# Reading a minibinder's interface with a response regulator

The target, an OmpR family DNA-binding response regulator from Brevundimonas: MSNRVLIVEDDAMLREAMDLILTQAGYQVLTAATGAGVTALATRFEPHLVLLDVSLPDTSGVEVLRNLRRWNVRVPVVMVTANRTPEIVRDVMASGGNGYLLKPFEPKDLIDRVRRALSPSSPRTGG

The starting binder, 88 residues long: EGEEGEESEEEREERALEIARRVLRYRRRLISNPRTSTRNVLRAKRLSYNLQRRFPVLRPQVEAMGFDLEEMAEYMKREARRARRRRQ

Modelled complex:
């Protein structure tokens, strides 16, 4: 069973490109074009990771992240952003985000960030 | 002061183009890789076609990948007709 990744990105070509990149890398992928309903979708799909655009047409991705955490959805979230200003980085971390990916990105960087976000921060859970 | 942090439409398109350039380089490897599934090869070709339609500056890069854009355009038309017939 492949790890499941939810992609929230409003640009149709970018969304398809990310889907193809991650599907080729062996992930099971679901996509959304807006922030509305992402919490419900995550609850139903049970992704192992969410890739979440900061700029969405209906809301801010940071607000979607806050809502996920408010509803106790603890899935790792990597924010996708065009800017890495200190304010954005602080907002992502303060809201319980698990990292960010700067646009424009290389396909390799997308794959590496997903792999890193899916790795346990403490691999000795049994010991 | 009260300005939004949202990017302009022009900024979004420029970012999309930069990502598209990087995706095209990656997909050359996908299309030529024998481990890539037939479905993903077709998806990669469709995306390449759509990228050069959206960003004409990318057409030389897509053509350099060794497939015929006119043939892909005809394939896309046939698939659209098939999808419509399946609904009947």
């Amino acid at each position: 069973m492949s790890n499941r990744v939810l992609i929230v990105e409003d640009d149709a070509m970018l969304r398809e490109a990310m889907d193809l990149i991650l599907t080729q890398a062996g992930y099971q992928v679901l996509t959304a074009a807006t922030g509305a309903g992402v919490t419900a979708l995550a609850t139903r799909f049970e992704p192992h990771l969410v890739l979440l655009d900061v700029s969405l047409p209906d809301t801010s991705g940071v607000e979607v992240l806050r809502n996920l955490r408010r509803w106790n959805v603890r899935v790792p979230v990597v924010m996708v952003t065009a800017n890495r200003t200190p304010e954005i980085v602080r907002d992502v971390m303060a809201s319980g985000g698990n990292g960010y990916l700067l646009k424009p990105f290389e396909p390799k960087d997308l794959i590496d960030r997903v792999r890193r976000a899916l790795s346990p921060s403490s691999p000795r859970t049994g010991g | 002061e009260g300005e939004e942090g949202e990017e302009s439409e022009e900024e979004r398109e420029e970012r999309a183009l930069e990502i598209a350039r990087r995706v095209l380089r990656y997909r050359r490897r996908l299309i030529s890789n024998p481990r890539t599934s037939t479905r993903n090869v077709l998806r990669a070709k469709r995306l390449s076609y759509n990228l050069q339609r959206r960003f004409p500056v990318l057409r030389p890069q897509v053509e350099a990948m060794g497939f015929d854009l006119e043939e892909m355009a005809e394939y896309m038309k046939r698939e659209a007709r098939r999808a419509r017939r399946r609904r009947q």

The site combines a helical stretch of the target, from Met13 to Gln24, with nearby loops, chiefly Lys103 to Glu106. Two binder helices lie across it. Every effect on binding here is a computational judgment of a predicted structure, and nothing is measured. Each step mutates the baseline, the best design so far.

## Along the second helix

The binder's Thr36 hydrogen-bonds to target Gln24, and its Leu47 rests against target Glu16 and Ala17. Is binding impaired by changing threonine 36 to serine and leucine 47 to aspartate?

Prediction: Yes, impaired, and the start remains the baseline. No reliable bound arrangement emerges. A carboxylate beside Glu16 is plausibly unwelcome, but the two mutations cannot be separated.

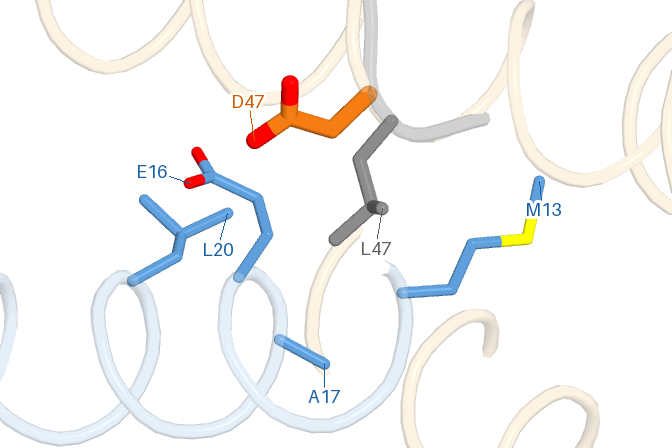
Leucine 47 to aspartate, overlaid on the earlier pose near target Met13, Glu16, Ala17 and Leu20, with the old side chain gray, the new orange and target residues blue. Only one of the repeated predictions is pictured each time, with dashes for its possible hydrogen bonds; some don't hold up in repeat predictions, and the text doesn't count them.

The binder's Glu18 touches target Pro104, and its Leu51 touches target Met13. True or false: with glutamate 18 to isoleucine and leucine 51 to tryptophan, the binder no longer binds as well as the baseline.

Prediction: False; it binds better, and both mutations carry forward. Ile18 stays on Pro104, Trp51 spans target Met13 and Ala17, and binder Asn50 now meets Met13. Broader nonpolar contact may explain the pair's gain.

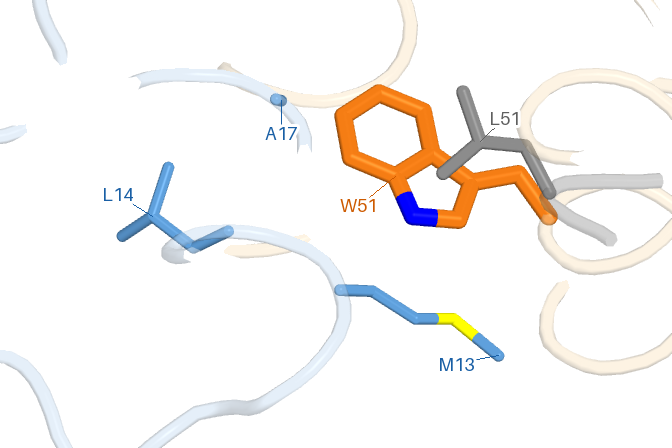
Leucine 51 to tryptophan, with target Met13, Leu14 and Ala17.

## Along the first helix

The binder's Ile19 sits against target Leu14, Lys103 and Pro104. Would you expect isoleucine 19 to glutamine to loosen the hold?

Prediction: No, it tightens it greatly, and this becomes the baseline. Gln19 contacts target Leu14, Pro104 and Phe105, and hydrogen-bonds to the Phe105 backbone. Its amide probably satisfies a polar group that isoleucine cannot.

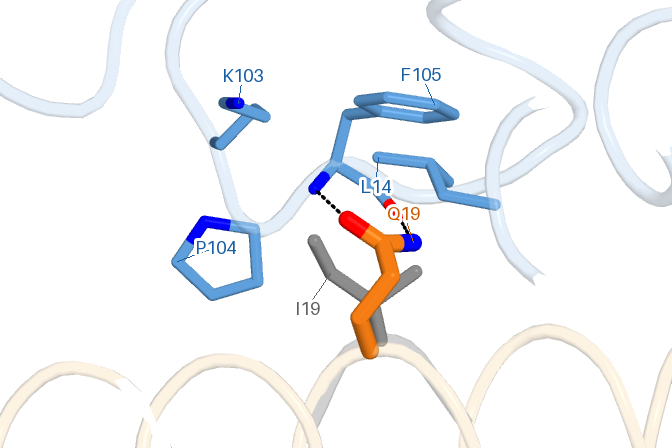
Isoleucine 19 to glutamine, with target Leu14, Lys103, Pro104 and Phe105.

The binder's Leu30 lies against target Leu20 and Gln24. Is binding impaired by leucine 30 to histidine?

Prediction: Yes, severely. The binder cannot be placed with confidence. A flat, polar ring may be a poor substitute for leucine beside Leu20.

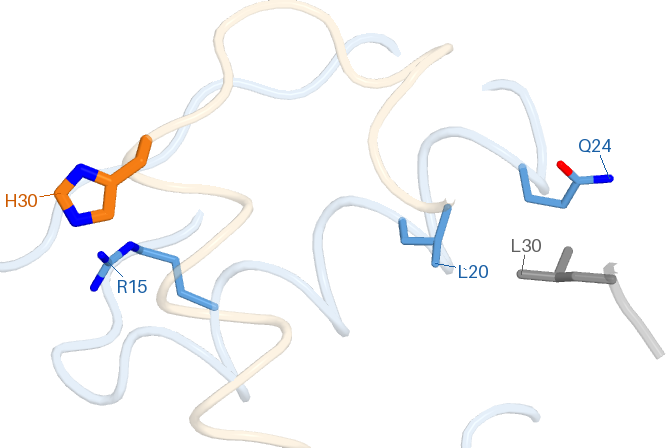
Leucine 30 to histidine, overlaid on the earlier pose near target Leu20 and Gln24.

Consider that same contact with target Leu20 and Gln24. True or false: with leucine 30 to glutamate, binding falls short of the baseline.

Prediction: True, by a wide margin. Glu30 finds no stable partner, the binder shifts, and its Thr36 and Arg43 lose their bonds to target Gln24 and Glu16, respectively. Both replacements suggest that this position needs a nonpolar side chain.

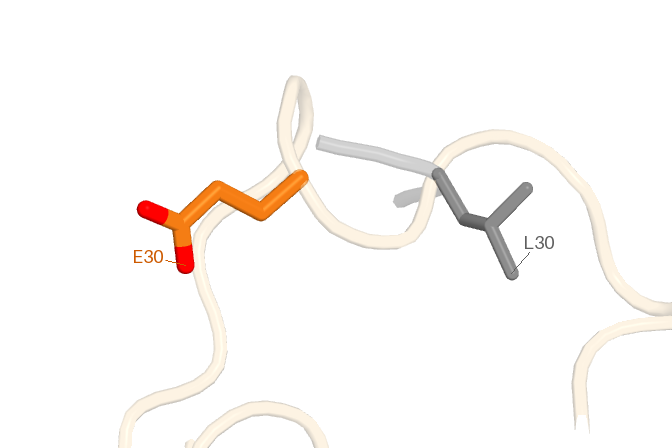
Leucine 30 to glutamate, with the old binder overlaid on the new pose.

## The first helix and its tail

The binder's Glu4, in the N-terminal tail, makes no lasting target contact. Would you expect glutamate 4 to methionine to loosen the hold?

Prediction: No, the hold is about unchanged, and the baseline stands. Met4 does not engage the target either.

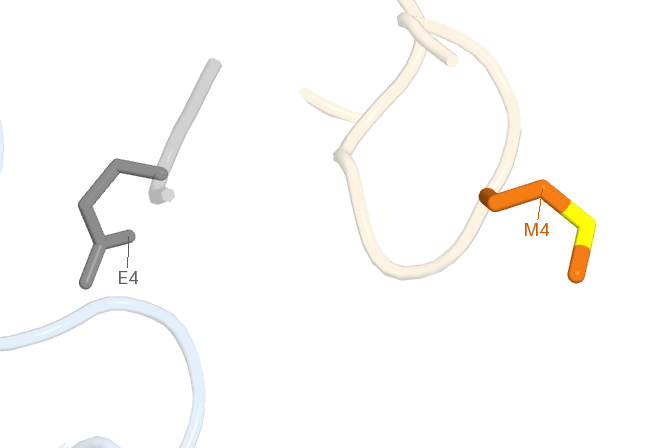
Glutamate 4 to methionine, with the old binder overlaid on the new pose.

The binder's Gly2 has no regular partner, while its Tyr26 leans on target Ile21 and Pro107. Is binding impaired by glycine 2 to methionine plus tyrosine 26 to valine?

Prediction: Yes, heavily. Met2 stays free, Val26 keeps only Pro107, and binder Val23 loses target Ala17. The missing ring is the likelier cause, though this step does not isolate it.

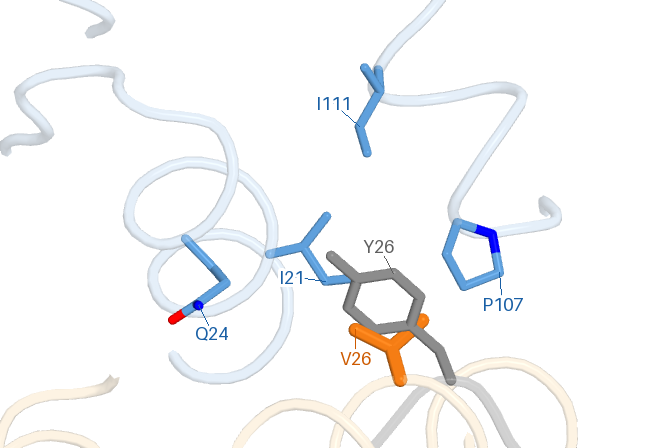
Tyrosine 26 to valine, with target Ile21, Gln24, Pro107 and Ile111.

The binder's Arg22 hydrogen-bonds to the target's Pro104 backbone and forms a salt bridge with Glu106; its Trp51 covers target Met13 and Ala17. True or false: with arginine 22 to phenylalanine and tryptophan 51 to leucine, the binder no longer matches the baseline.

Prediction: False; it binds about as well, though neither mutation is kept. Phe22 lies along target Pro104, Phe105 and Glu106. Leu51 touches only Met13, which binder Asn50 no longer reaches. New ring packing may offset the losses, or both changes may matter little.

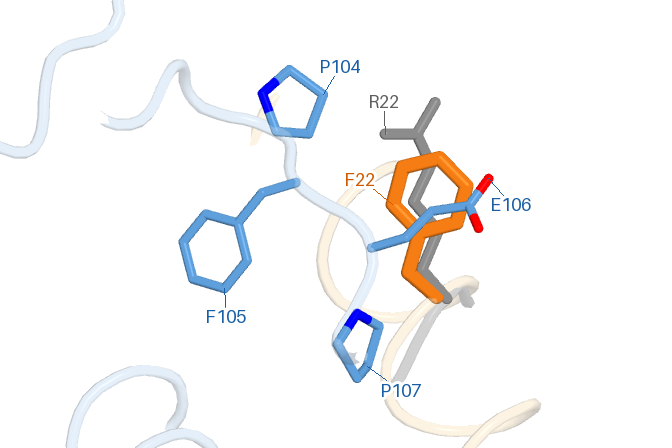
Arginine 22 to phenylalanine, with target Pro104, Phe105, Glu106 and Pro107.

The binder's Glu1 has no settled contact with the target. Would you expect glutamate 1 to methionine to loosen the hold?

Prediction: No, it is much the same, and the baseline stays. Met1 is equally unattached, consistent with a tail outside the interface.

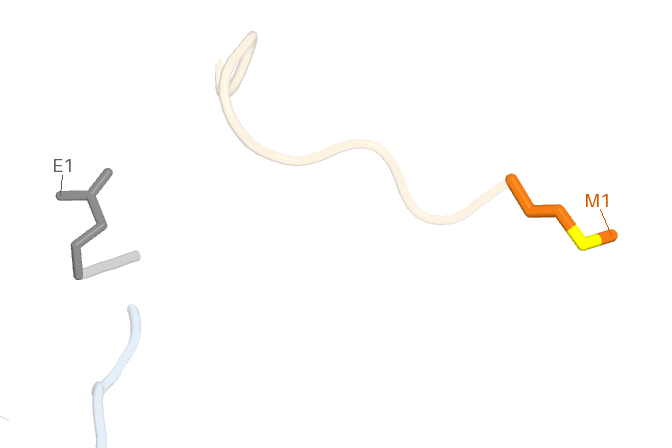
Glutamate 1 to methionine, with the old binder overlaid on the new pose.

## Facing the target's helix

The binder's Arg43 forms salt bridges with target Glu16 and Asp19 and rests on Leu20. Is binding impaired by arginine 43 to leucine?

Prediction: No, it is preserved, and the baseline keeps arginine. Leu43 presses against Glu16 and Leu20. Its binder neighbours appear to compensate: Arg39 pairs with Asp19, Arg46 pairs with Glu16, and Asn40 hydrogen-bonds to target Thr23.

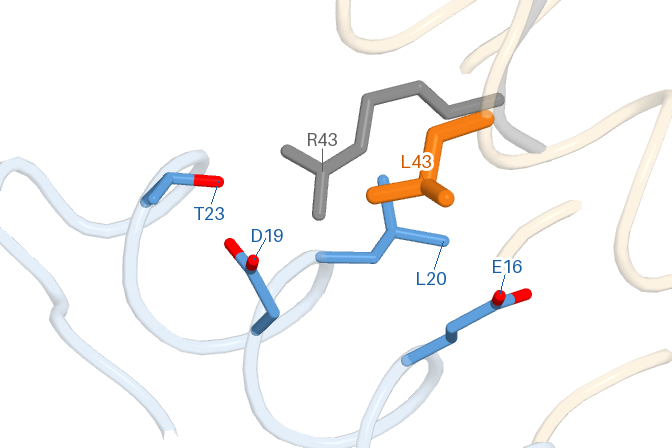
Arginine 43 to leucine, with target Glu16, Asp19, Leu20 and Thr23.

Arg43 therefore still spans target Glu16, Asp19 and Leu20. True or false: with arginine 43 to asparagine, binding drops below the baseline.

Prediction: True, it binds less well. Asn43 only grazes Leu20. Since leucine is tolerated, the position seems to need hydrocarbon reach more than charge, and short, polar asparagine offers little.

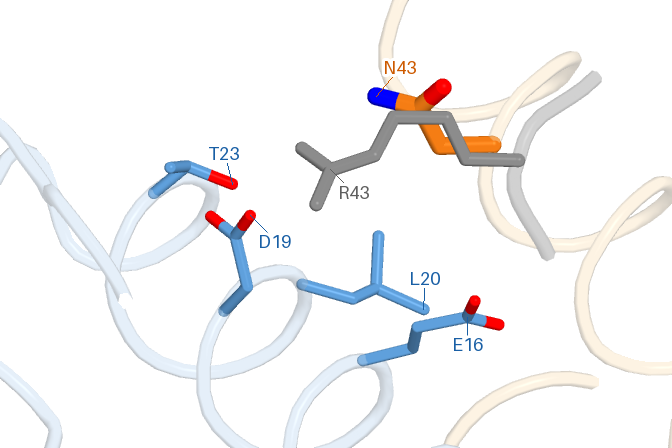
Arginine 43 to asparagine, with target Glu16, Asp19, Leu20 and Thr23.

The binder's Tyr26 bridges target Ile21 and Pro107, and its Asn50 touches target Met13. Would you expect tyrosine 26 to leucine plus asparagine 50 to tyrosine to loosen the hold?

Prediction: Yes, it loosens. Tyr50 keeps Met13, but Leu26, like valine, misses Ile21. This again suggests that tyrosine's length matters at 26, although it is again one of two mutations.

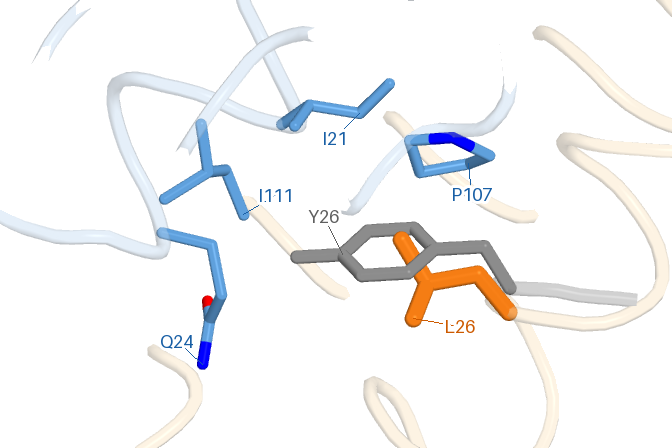
Tyrosine 26 to leucine, with target Ile21, Gln24, Pro107 and Ile111.

The binder's Arg27, on the first helix, has no consistent target partner. Is binding impaired by arginine 27 to leucine?

Prediction: Not at all; it is greatly enhanced, and Leu27 joins the baseline. It merely brushes target Leu20, while binder Thr36 loses its hydrogen bond to target Gln24. These contacts do not explain so large a gain.

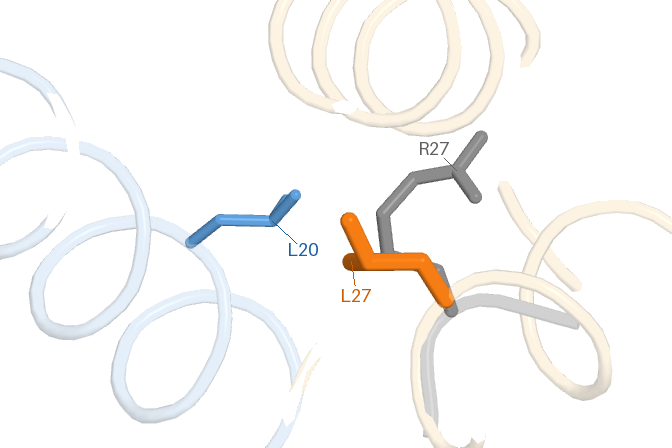
Arginine 27 to leucine, with target Leu20.

## Beside the target's loops

The binder's Arg54 forms a salt bridge with target Asp11 and lies against Met13. True or false: with arginine 54 to leucine, the binder no longer binds as well.

Prediction: False; it binds about as well, and the baseline is retained. Leu54 just skims Met13, so the salt bridge probably adds little, as is common when water competes for the charges.

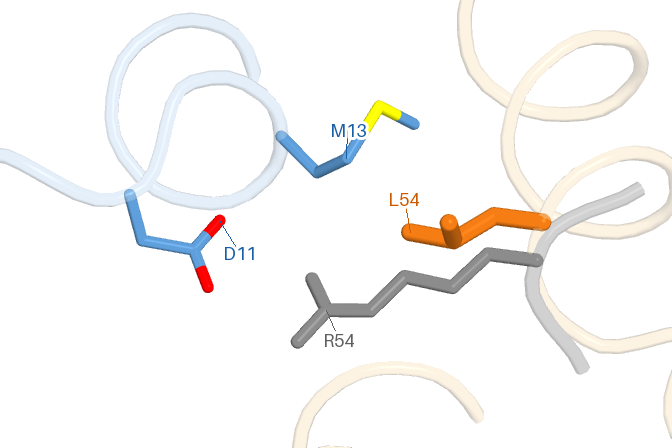
Arginine 54 to leucine, with target Asp11 and Met13.

The binder's Arg15 contacts target Ala82, Pro104 and the similarly charged Lys103; its Ile18 also touches Pro104. Would you expect arginine 15 to lysine plus isoleucine 18 to valine to loosen the hold?

Prediction: No, it is essentially unchanged, and neither is adopted. Both residues still touch Pro104, and Lys15 hydrogen-bonds to target Asn83 and the Ala82 backbone. These conservative changes may simply trade comparable contacts.

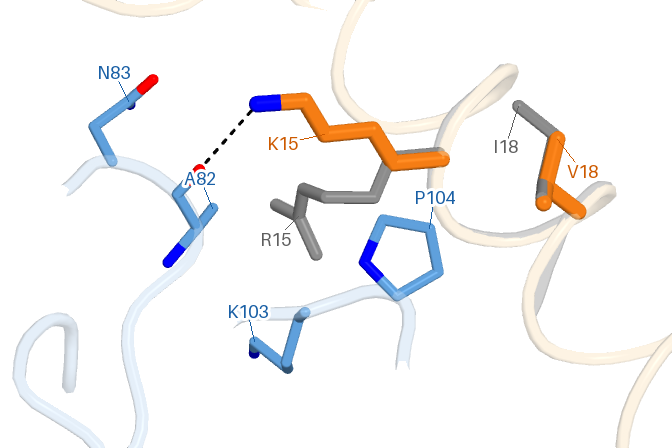
Arginine 15 to lysine and isoleucine 18 to valine, with target Ala82, Asn83, Lys103 and Pro104.

The binder's Ile18 touches only target Pro104. Is binding impaired by returning isoleucine 18 to glutamate?

Prediction: No, it is preserved, and the baseline keeps isoleucine. Glu18 makes the same contact. This hints that Trp51 supplies the earlier paired gain, though the surrounding sequence now differs.

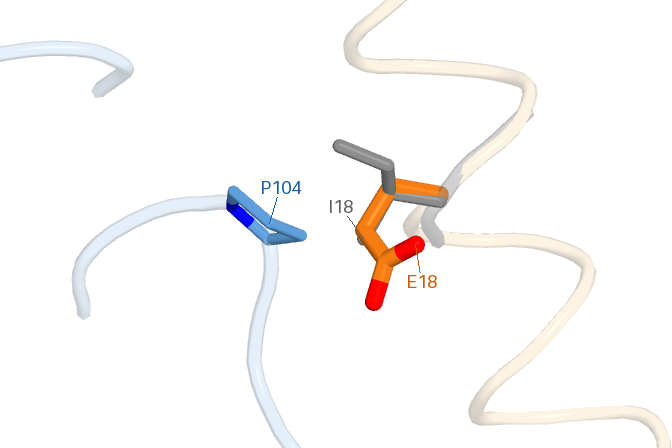
Isoleucine 18 to glutamate, with target Pro104.

## The whole interface

The best design carries Ile18, Gln19, Leu27 and Trp51. Its interface is confidently modelled, and it is predicted to bind far better than the start.

Its sequence: EGEEGEESEEEREERALIQARRVLRYLRRLISNPRTSTRNVLRAKRLSYNWQRRFPVLRPQVEAMGFDLEEMAEYMKREARRARRRRQ

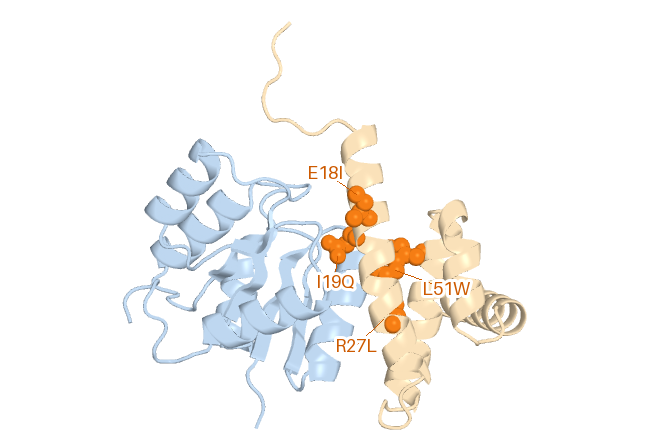
The final complex, with the target pale blue, the binder pale orange and side chains that differ from the start as orange spheres.

What does this target want? On the binder's first helix, the predictions favor glutamine at 19 to bond with the target's Phe105 backbone, leucines at 27 and 30 near target Leu20, and probably a long aromatic at 26 to span target Ile21 and Pro107. On the second, they favor arginine or leucine at 43 and, less certainly, nonpolar residues at 47 and 51 over target Met13 and Ala17.

The tail and binder positions 15, 18, 22 and 54 appear more forgiving. The predictions argue against histidine or glutamate at 30 and a short polar residue at 43, and, from paired mutations only, against a smaller side chain at 26 or an acid at 47.